# Reading a small binder's grip on a bacterial AMMECR1 domain

## The starting design

The target is an AMMECR1 domain-containing protein from bacteria.

Target sequence: MTTTELSTSSQKLILDIARTSIKAEMDRSTSVSFDIDDPVLLSCCGVFISLYKQGQLRGCIGRITSDQPLYKLVSEMAVAAAIRDPRFPPVRADEIGDLEIELSVLAPLEPVVDIDEIEIGRHGLYITQGKQSGLLLPQVAVTYHLNRLSFLAQTCLKADLPADAWKSEQTKIYRFSAEVFSEHK

The binder is a minibinder of 63 residues, built from three helices and a long C-terminal tail.

Starting design: QNYRKKFKSREEMEAYQEKRRERYEKAKKEVEEAAKKTGDEEAARLFPLSYPSLDPETGEYSI

Folding the sequences together gives this model.
């Protein structure tokens, strides 16, 4: 179930916001403002920004939920993906033209009672126990050829939990869908 | 959490992120070495999906 669907023009606008924010960070600009009246871009939902360079992941950072408007979260997470992903060196200014930006706009989390409710390719997983939490996006299961059980296991590990933690009554499992779109498509 | 208010300068933030990157690379090398020893190439392939995602200082998830 999705709570928002972005029109092509809204997608282009929010992608431009992401790119503009990364450029401003590279230029060390202290002020970036946007004049947004699009209701979808003013809604509060989680988002992940994926940066690709020559078809390979260059950074991916986000938040699962948000108490601020989508366009503001996108601006912040685009910068985070560029300079705060520990798997990669910070993006350099000379790389910006080589980047492709992908957004994953998250629908609300839904509790999973029966793991048969998880559909590979449609749902991401968010798993939490106490202070541990982690997630994987819907497209990740397809890219890495995961089935339901291995997707659960990998998401537990992503949450810093044992691979079989999803079997415990103390572990909470949520599913979510995402609207995924990228530049030049 | 407001990421900008956590660090006093860009240089301090960059140093923090460099330490995070060093920890990631160490963990990655350990998994790769173990995979060579046991022949478990799948563990090495899936390592990015098993490295914990939450940055406790910012509340951001890397995935």
């Amino acid at each position: 179930m999705t709570t928002t669907e972005l029109s092509t023009s809204s997608q282009k606008l929010i992608l431009d916001i992401a790119r503009t924010s990364i450029k401003a960070e590279m230029d060390r600009s202290t002020s970036v403002s946007f004049d947004i009246d699009d209701p979808v871009l003013l809604s509060c939902c989680g988002v992940f920004i994926s940066l690709y360079k020559q078809g390979q992941l260059r950074g991916c950072i986000g938040r699962i939920t948000s108490d601020q408007p989508l366009y503001k979260l996108v601006s912040e997470m685009a910068v985070a993906a560029a300079i705060r992903d520990p798997r990669f060196p910070p993006v350099r200014a000379d790389e910006i033209g080589d980047l492709e930006i992908e957004l994953s706009v998250l629908a609300p989390l839904e509790p999973v009672v029966d793991i048969d409710e998880i559909e590979i390719g449609r749902h991401g997983l968010y798993i939490t126990q106490g202070k541990q939490s982690g997630l994987l996006l819907p497209q990740v299961a397809v890219t890495y050829h995961l089935n339901r059980l291995s997707f659960l296991a990998q998401t537990c590990l992503k949450a810093d939990l044992p691979a079989d933690a999803w079997k415990s009554e103390q572990t909470k499992i949520y599913r979510f869908s995402a609207e995924v779109f990228s530049e030049h498509k | 959490q407001n990421y900008r208010k956590k660090f006093k300068s860009r240089e301090e933030m960059e140093a923090y992120q460099e330490k995070r990157r060093e920890r990631y690379e160490k963990a990655k090398k350990e998994v790769e070495e173990a995979a060579k020893k046991t022949g478990d190439e799948e563990a090495a392939r899936l390592f990015p999906l098993s490295y914990p995602s939450l940055d406790p200082e910012t509340g951001e998830y890397s995935i």

These structures and binding outcomes all come from computation; nothing here was measured in a lab.

In the starting model, helix 2 of the binder ran beside the target's Glu25, Arg84 and the proline-rich loop from Pro86 to Pro90. Binder Arg10 formed a salt bridge with target Glu25, and binder Arg20 reached the backbone of target Arg84. Helix 3 set Leu46 and Leu49 against target Val140, Tyr144 and Gln154. The tail lay along the target's strands: binder Glu60 paired with target Arg84, Tyr61 sat among Phe48, Ile64 and Leu135, and Ile63 met Phe48, Leu135 and Leu137. Each mutant below was compared with the running best, which at first was this design.

## Helix 2 and the tail

The first mutant was Q17W/E60A/Y61S, with one change in helix 2 and two in the tail. With these changes, the predicted hold of the binder on the target loosened. Trp17 still rested on target Arg84, as Gln17 had. Ala60 could not form Glu60's salt bridge with that arginine, and Ser61 kept only faint contacts where Tyr61 had touched Phe48, Ile64 and Leu135 and hydrogen-bonded to Ser133. The likely reason is the loss of charge pairing and aromatic surface in the tail, though the whole pose also shifted and the three changes can't be separated. The starting design remained the running best.

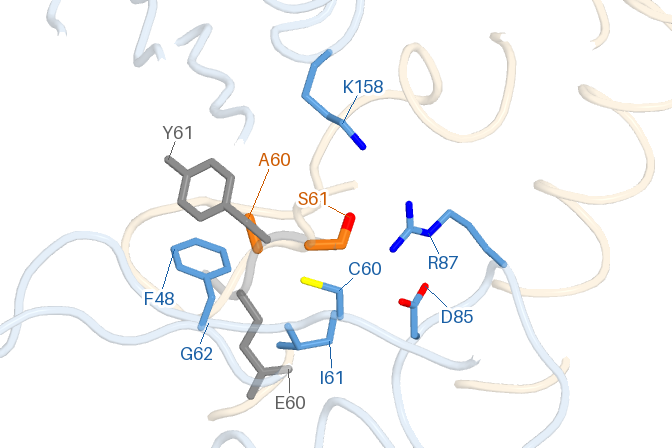
Close-up of Y61S and E60A near target Phe48, Cys60, Ile61, Arg87 and Lys158, with the old side chains in gray, the new ones in orange and the target's residues in blue. The close-ups each come from a single predicted structure, whose polar contacts are dashed; the text goes by what most predictions agree on, which may be fewer bonds.

## Helix 3 and the loop after it

Next came L46N, in helix 3. In this model, L46N appeared to leave the binder no better or worse at binding the target. Leu46 had rested on target Gln154; Asn46 made only slight contact with Tyr144, and neighboring Leu49 lost its contact with Val140. Asn is smaller and more polar, so a cost might have been expected, but none was predicted. This spot may contribute little. The change was not carried forward.

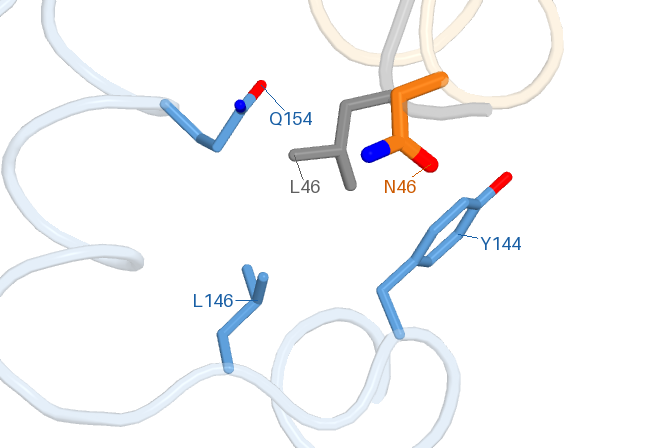
Close-up of L46N beside target Tyr144, Leu146 and Gln154.

S53K fell in the loop after helix 3. As long as S53K was included, the binder was expected to underperform the running best by a wide margin. Ser53 had shared a backbone-to-backbone hydrogen bond with target Lys158 and rested against it. Lys53 lost that bond and hardly met Lys158, while the backbone bonds from Pro48 and Tyr51 to the same residue also vanished. A plausible reason is that two positively charged lysines repel each other. The running best was unchanged.

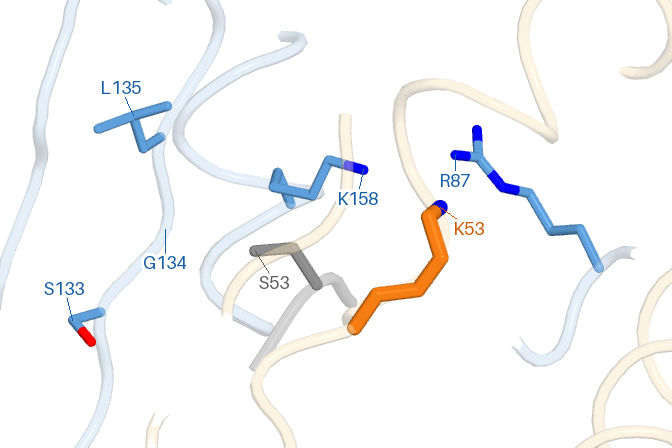
Close-up of S53K near target Arg87, Ser133, Leu135 and Lys158.

## The two ends of the chain

N2S/Y3W/I63N altered two residues near the start of the binder and its very last one. With these changes, the predicted hold of the binder on the target tightened. Ser2 gained only a trace of contact with target Glu76, and Trp3 rested on Arg84 just as Tyr3 had. Asn63 kept Ile63's backbone pairing with target Cys60 and its contacts with Phe48 and Leu137, and its side chain added a hydrogen bond to the backbone of Leu137. That polar side chain may have helped, but no mutant tested the three changes apart. All three were carried forward in the new running best.

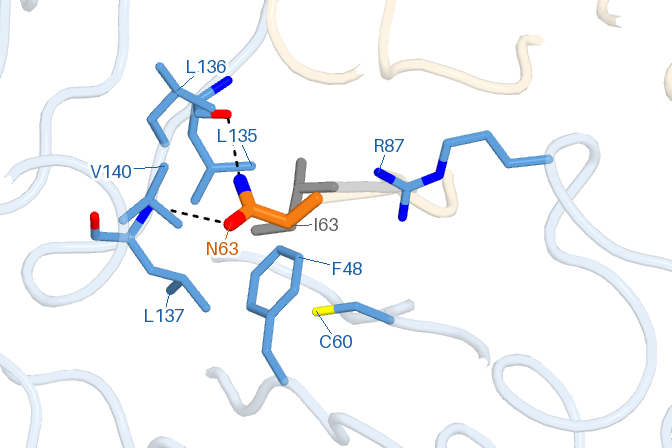
Close-up of I63N near target Phe48, Cys60, Leu135, Leu136 and Leu137.

## Across helix 2, helix 3 and the loop

Q17K/R45Q/P52F spread its changes over helix 2, helix 3 and the following loop. In this model, the trio appeared to leave the binder far worse at binding the target. Before, Gln17 had touched target Arg84, the side chain of Arg45 had bonded to the backbone of Tyr144, and Pro52 had rested on Asp160. Afterward the model could not place the binder reliably, so there are no new contacts to interpret and no single change to blame. The running best was kept.

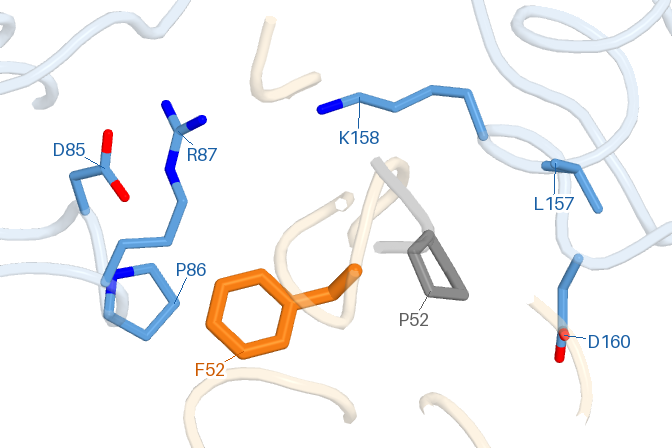
Close-up of P52F near target Asp85, Arg87, Leu157, Lys158 and Asp160.

## Tail residues 59 and 60

R4K/G59E/E60R joined a change in helix 1 to two in the tail. As long as these were included, the binder was expected to fall far short of the running best. Lys4 lost a faint contact with target Thr30. Glu59 gained a salt bridge with Arg63, while Arg60 kept Glu60's contacts with Ile61 and Met77 but lost its salt bridge with Arg84. Thr58's backbone bond to Arg63 also disappeared. Reversing the charge at 60 probably hurt, though its share is unclear here. None of the three was kept.

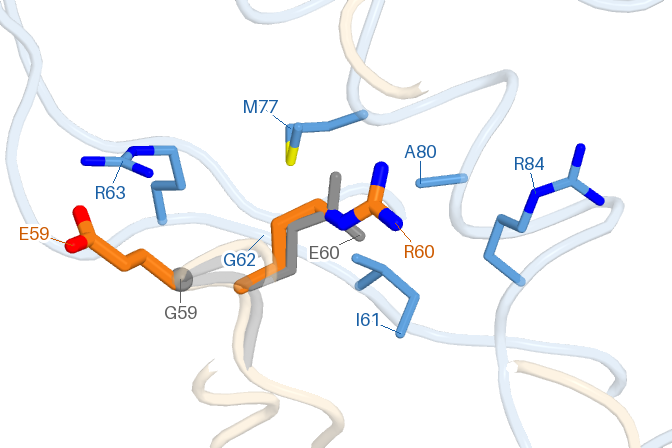
Close-up of E60R and G59E near target Ile61, Arg63, Met77 and Arg84.

The next mutant carried E60R alone. With E60R, the predicted hold of the binder on the target loosened. Arg60 again touched target Ile61 and Met77, but now sat close to two like charges, Arg63 and Arg84, where Glu60 had paired with Arg84. Trp3 and Arg4 gained polar contacts with Glu25, which evidently did not make up for it. Charge repulsion is the simplest explanation. The running best kept Glu60.

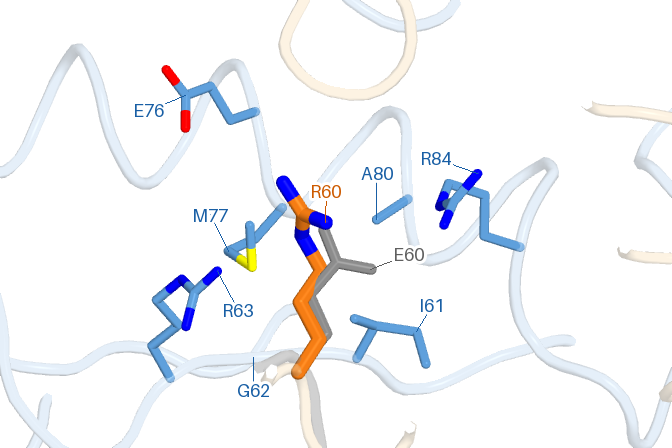
Close-up of E60R near target Ile61, Arg63, Met77 and Arg84.

## Helix 2 along the proline-rich loop

Q1L/E14L/R20Y changed the binder's first residue and two in helix 2. In this model, the three together appeared to leave the binder worse at binding the target. Leu1 lost a faint contact with target Glu76. Leu14 exchanged Glu14's salt bridge with Arg28 for contact with Pro90, and Tyr20 still rested on Pro86 but gave up Arg20's hydrogen bond to the backbone of Arg84. Lost polar contacts may explain the result, with no way to apportion it. The running best stood.

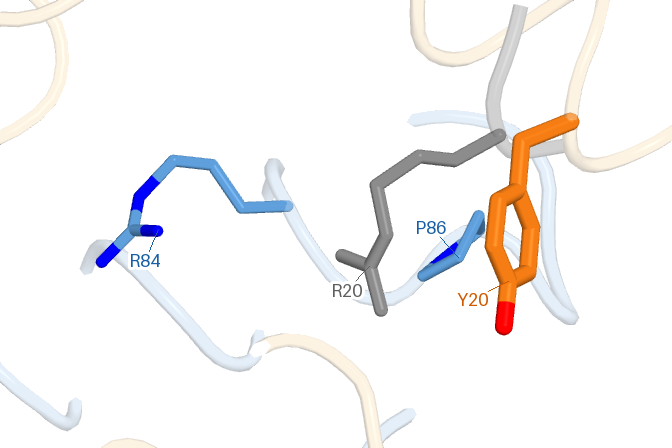
Close-up of R20Y near target Arg84 and Pro86.

R21N changed one helix 2 residue facing the same loop. As long as R21N was included, the binder was expected to track the running best closely. Arg21 had rested on target Pro86 and Pro90; Asn21 instead used its side chain to hydrogen-bond to the backbone of Pro86. The shorter side chain seems to have traded surface contact for a polar one, at no clear profit. Arg21 stayed.

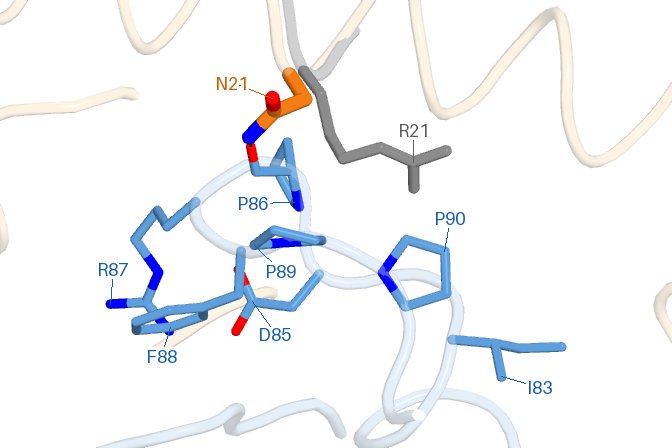
Close-up of R21N near target Pro86, Arg87, Phe88 and Pro90.

## Tail residue 58 and loop residue 53

T58L sat just ahead of Gly59 in the tail. With T58L, the predicted hold of the binder on the target tightened. The backbone at 58 kept its hydrogen bond to target Arg63, and the new leucine side chain also rested on Arg84, which Thr58 had not touched. The larger nonpolar side chain probably helped by covering more of the target. T58L joined the running best.

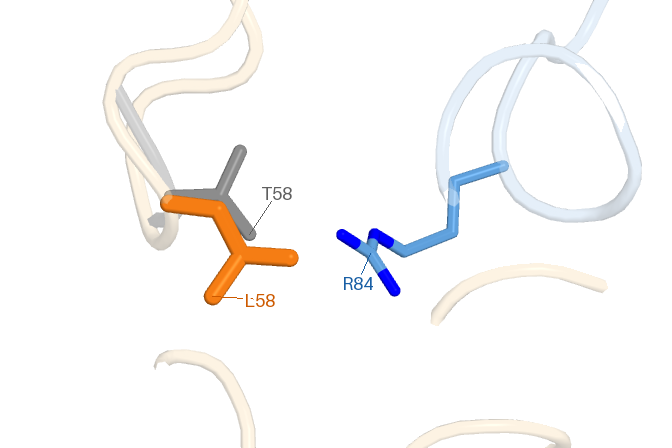
Close-up of T58L beside target Arg84.

S53G returned to the loop after helix 3. In this model, S53G appeared to leave the binder better at binding the target. Ser53's side chain had bonded to the backbone of target Lys158 and rested on that residue. Gly53 has no such side chain, yet it kept the backbone-to-backbone hydrogen bond with Lys158, and Pro48's backbone gained a bond to Arg87. The preserved backbone pairing fits the result, but the contacts don't fully explain why glycine surpassed serine. S53G was carried forward.

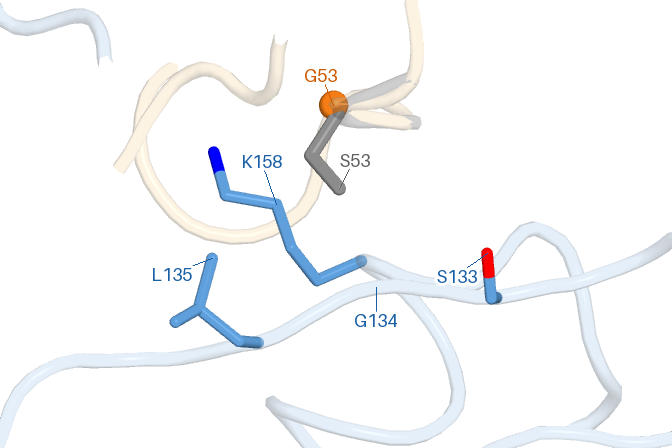
Close-up of S53G near target Ser133, Leu135 and Lys158.

## Tail residue 60 and its surroundings

E60Y put an aromatic ring at position 60. As long as E60Y was included, the binder was expected to underperform the running best. Tyr60 touched more of the target than Glu60 had, adding Arg63, Glu76 and Ala80 to Ile61 and Met77, plus a hydrogen bond to Glu76. But the salt bridge with Arg84 was gone, as were Leu58's contact with Arg84 and Arg20's bond to its backbone. An uncharged ring can't replace a negative charge beside an arginine, which may be why the extra contact didn't pay. Glu60 was retained.

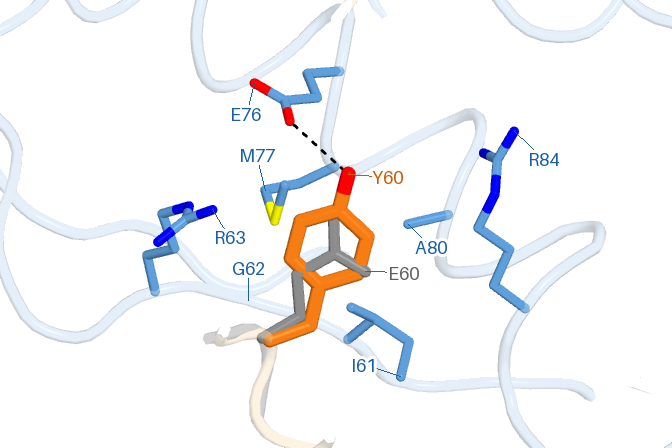
Close-up of E60Y near target Ile61, Arg63, Glu76, Met77, Ala80 and Arg84.

## Helices 2 and 3 once more

E14H lay in helix 2. With E14H, the predicted hold of the binder on the target was unchanged. Glu14 had formed a salt bridge with target Arg28; His14 lost it and only brushed Ile83. That charge pair may therefore add little. The running best kept Glu14.

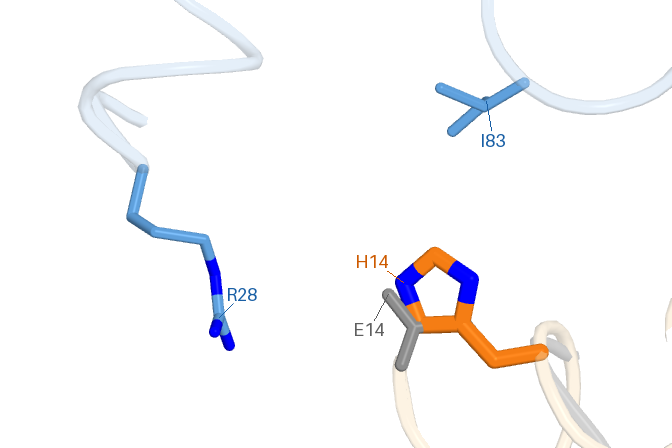
Close-up of E14H near target Arg28 and Ile83.

R10Y/L46R/Y51W touched helix 2, helix 3 and the loop beyond. In this model, the set appeared to leave the binder worse at binding the target. Tyr10 replaced Arg10's salt bridge with target Glu25 by a hydrogen bond, and Arg46 made only weak contacts where Leu46 had rested on Tyr144 and Gln154. Trp51 kept the backbone bond to Lys158. Losing the charge pair at Glu25 may have mattered, but the changes weren't tested separately. The running best was unchanged.

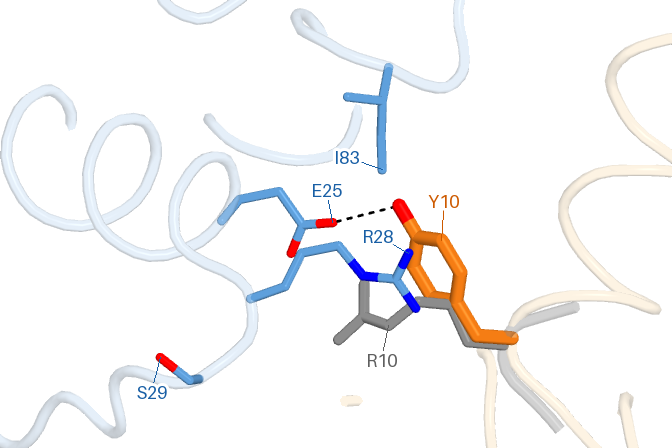
Close-up of R10Y near target Glu25, Arg28 and Ile83.

S50E sat near the end of helix 3. As long as S50E was included, the binder was expected to stay level with the running best. Ser50 had touched target Leu157; Glu50 kept that and added contact and a hydrogen bond with Gln154. The contacts don't show why these additions brought no predicted gain. Ser50 was kept.

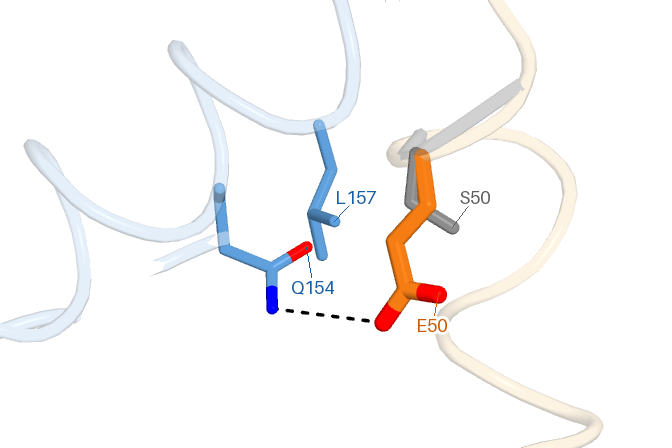
Close-up of S50E near target Gln154 and Leu157.

## The finished interface

The best design carried N2S/Y3W/I63N/T58L/S53G, and was predicted to bind far better than the starting design.

Final design: QSWRKKFKSREEMEAYQEKRRERYEKAKKEVEEAAKKTGDEEAARLFPLSYPGLDPELGEYSN

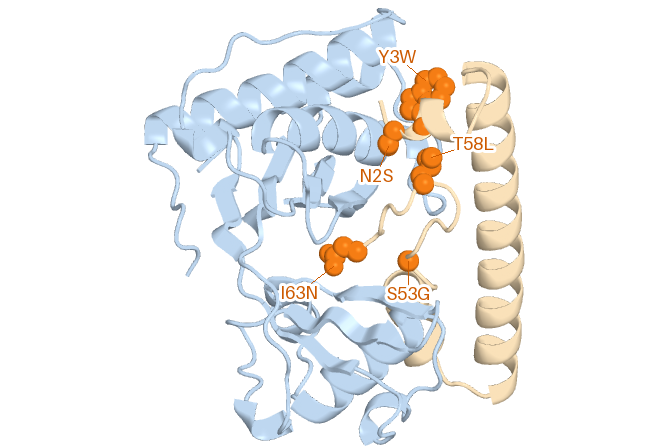
The whole final complex, with the target in pale blue, the binder in pale orange and the side chains that differ from the start as orange spheres.

## What this target wants from a binder

The predictions favor a tail that lies along the target's strands. Position 60 gave the clearest lesson: it wants a negative side chain to pair with target Arg84. Arginine and tyrosine each cost predicted binding on their own, and alanine appeared only in a weaker combination. Position 58 favors a nonpolar side chain such as leucine, which can cover Arg84 while the backbone holds Arg63. Tyr61 looks valuable for its many contacts, but serine was tested there only alongside other changes. Asn63 suits the end of the tail, with the same caution.

In the loop after helix 3, position 53 favors a small residue that preserves the backbone pairing with target Lys158. Glycine did better than serine, and lysine is best avoided.

The helices seem more forgiving in places. Asparagine at 46 or 21, histidine at 14 and glutamate at 50 made no clear predicted difference. Arg10 and Arg20 are sensible to keep for their polar contacts with target Glu25 and the backbone of Arg84, though neither was tested alone. More broadly, the predictions advise against placing positive charge beside the target's Arg63, Arg84 or Lys158, and against assuming that more contacts always mean a tighter hold.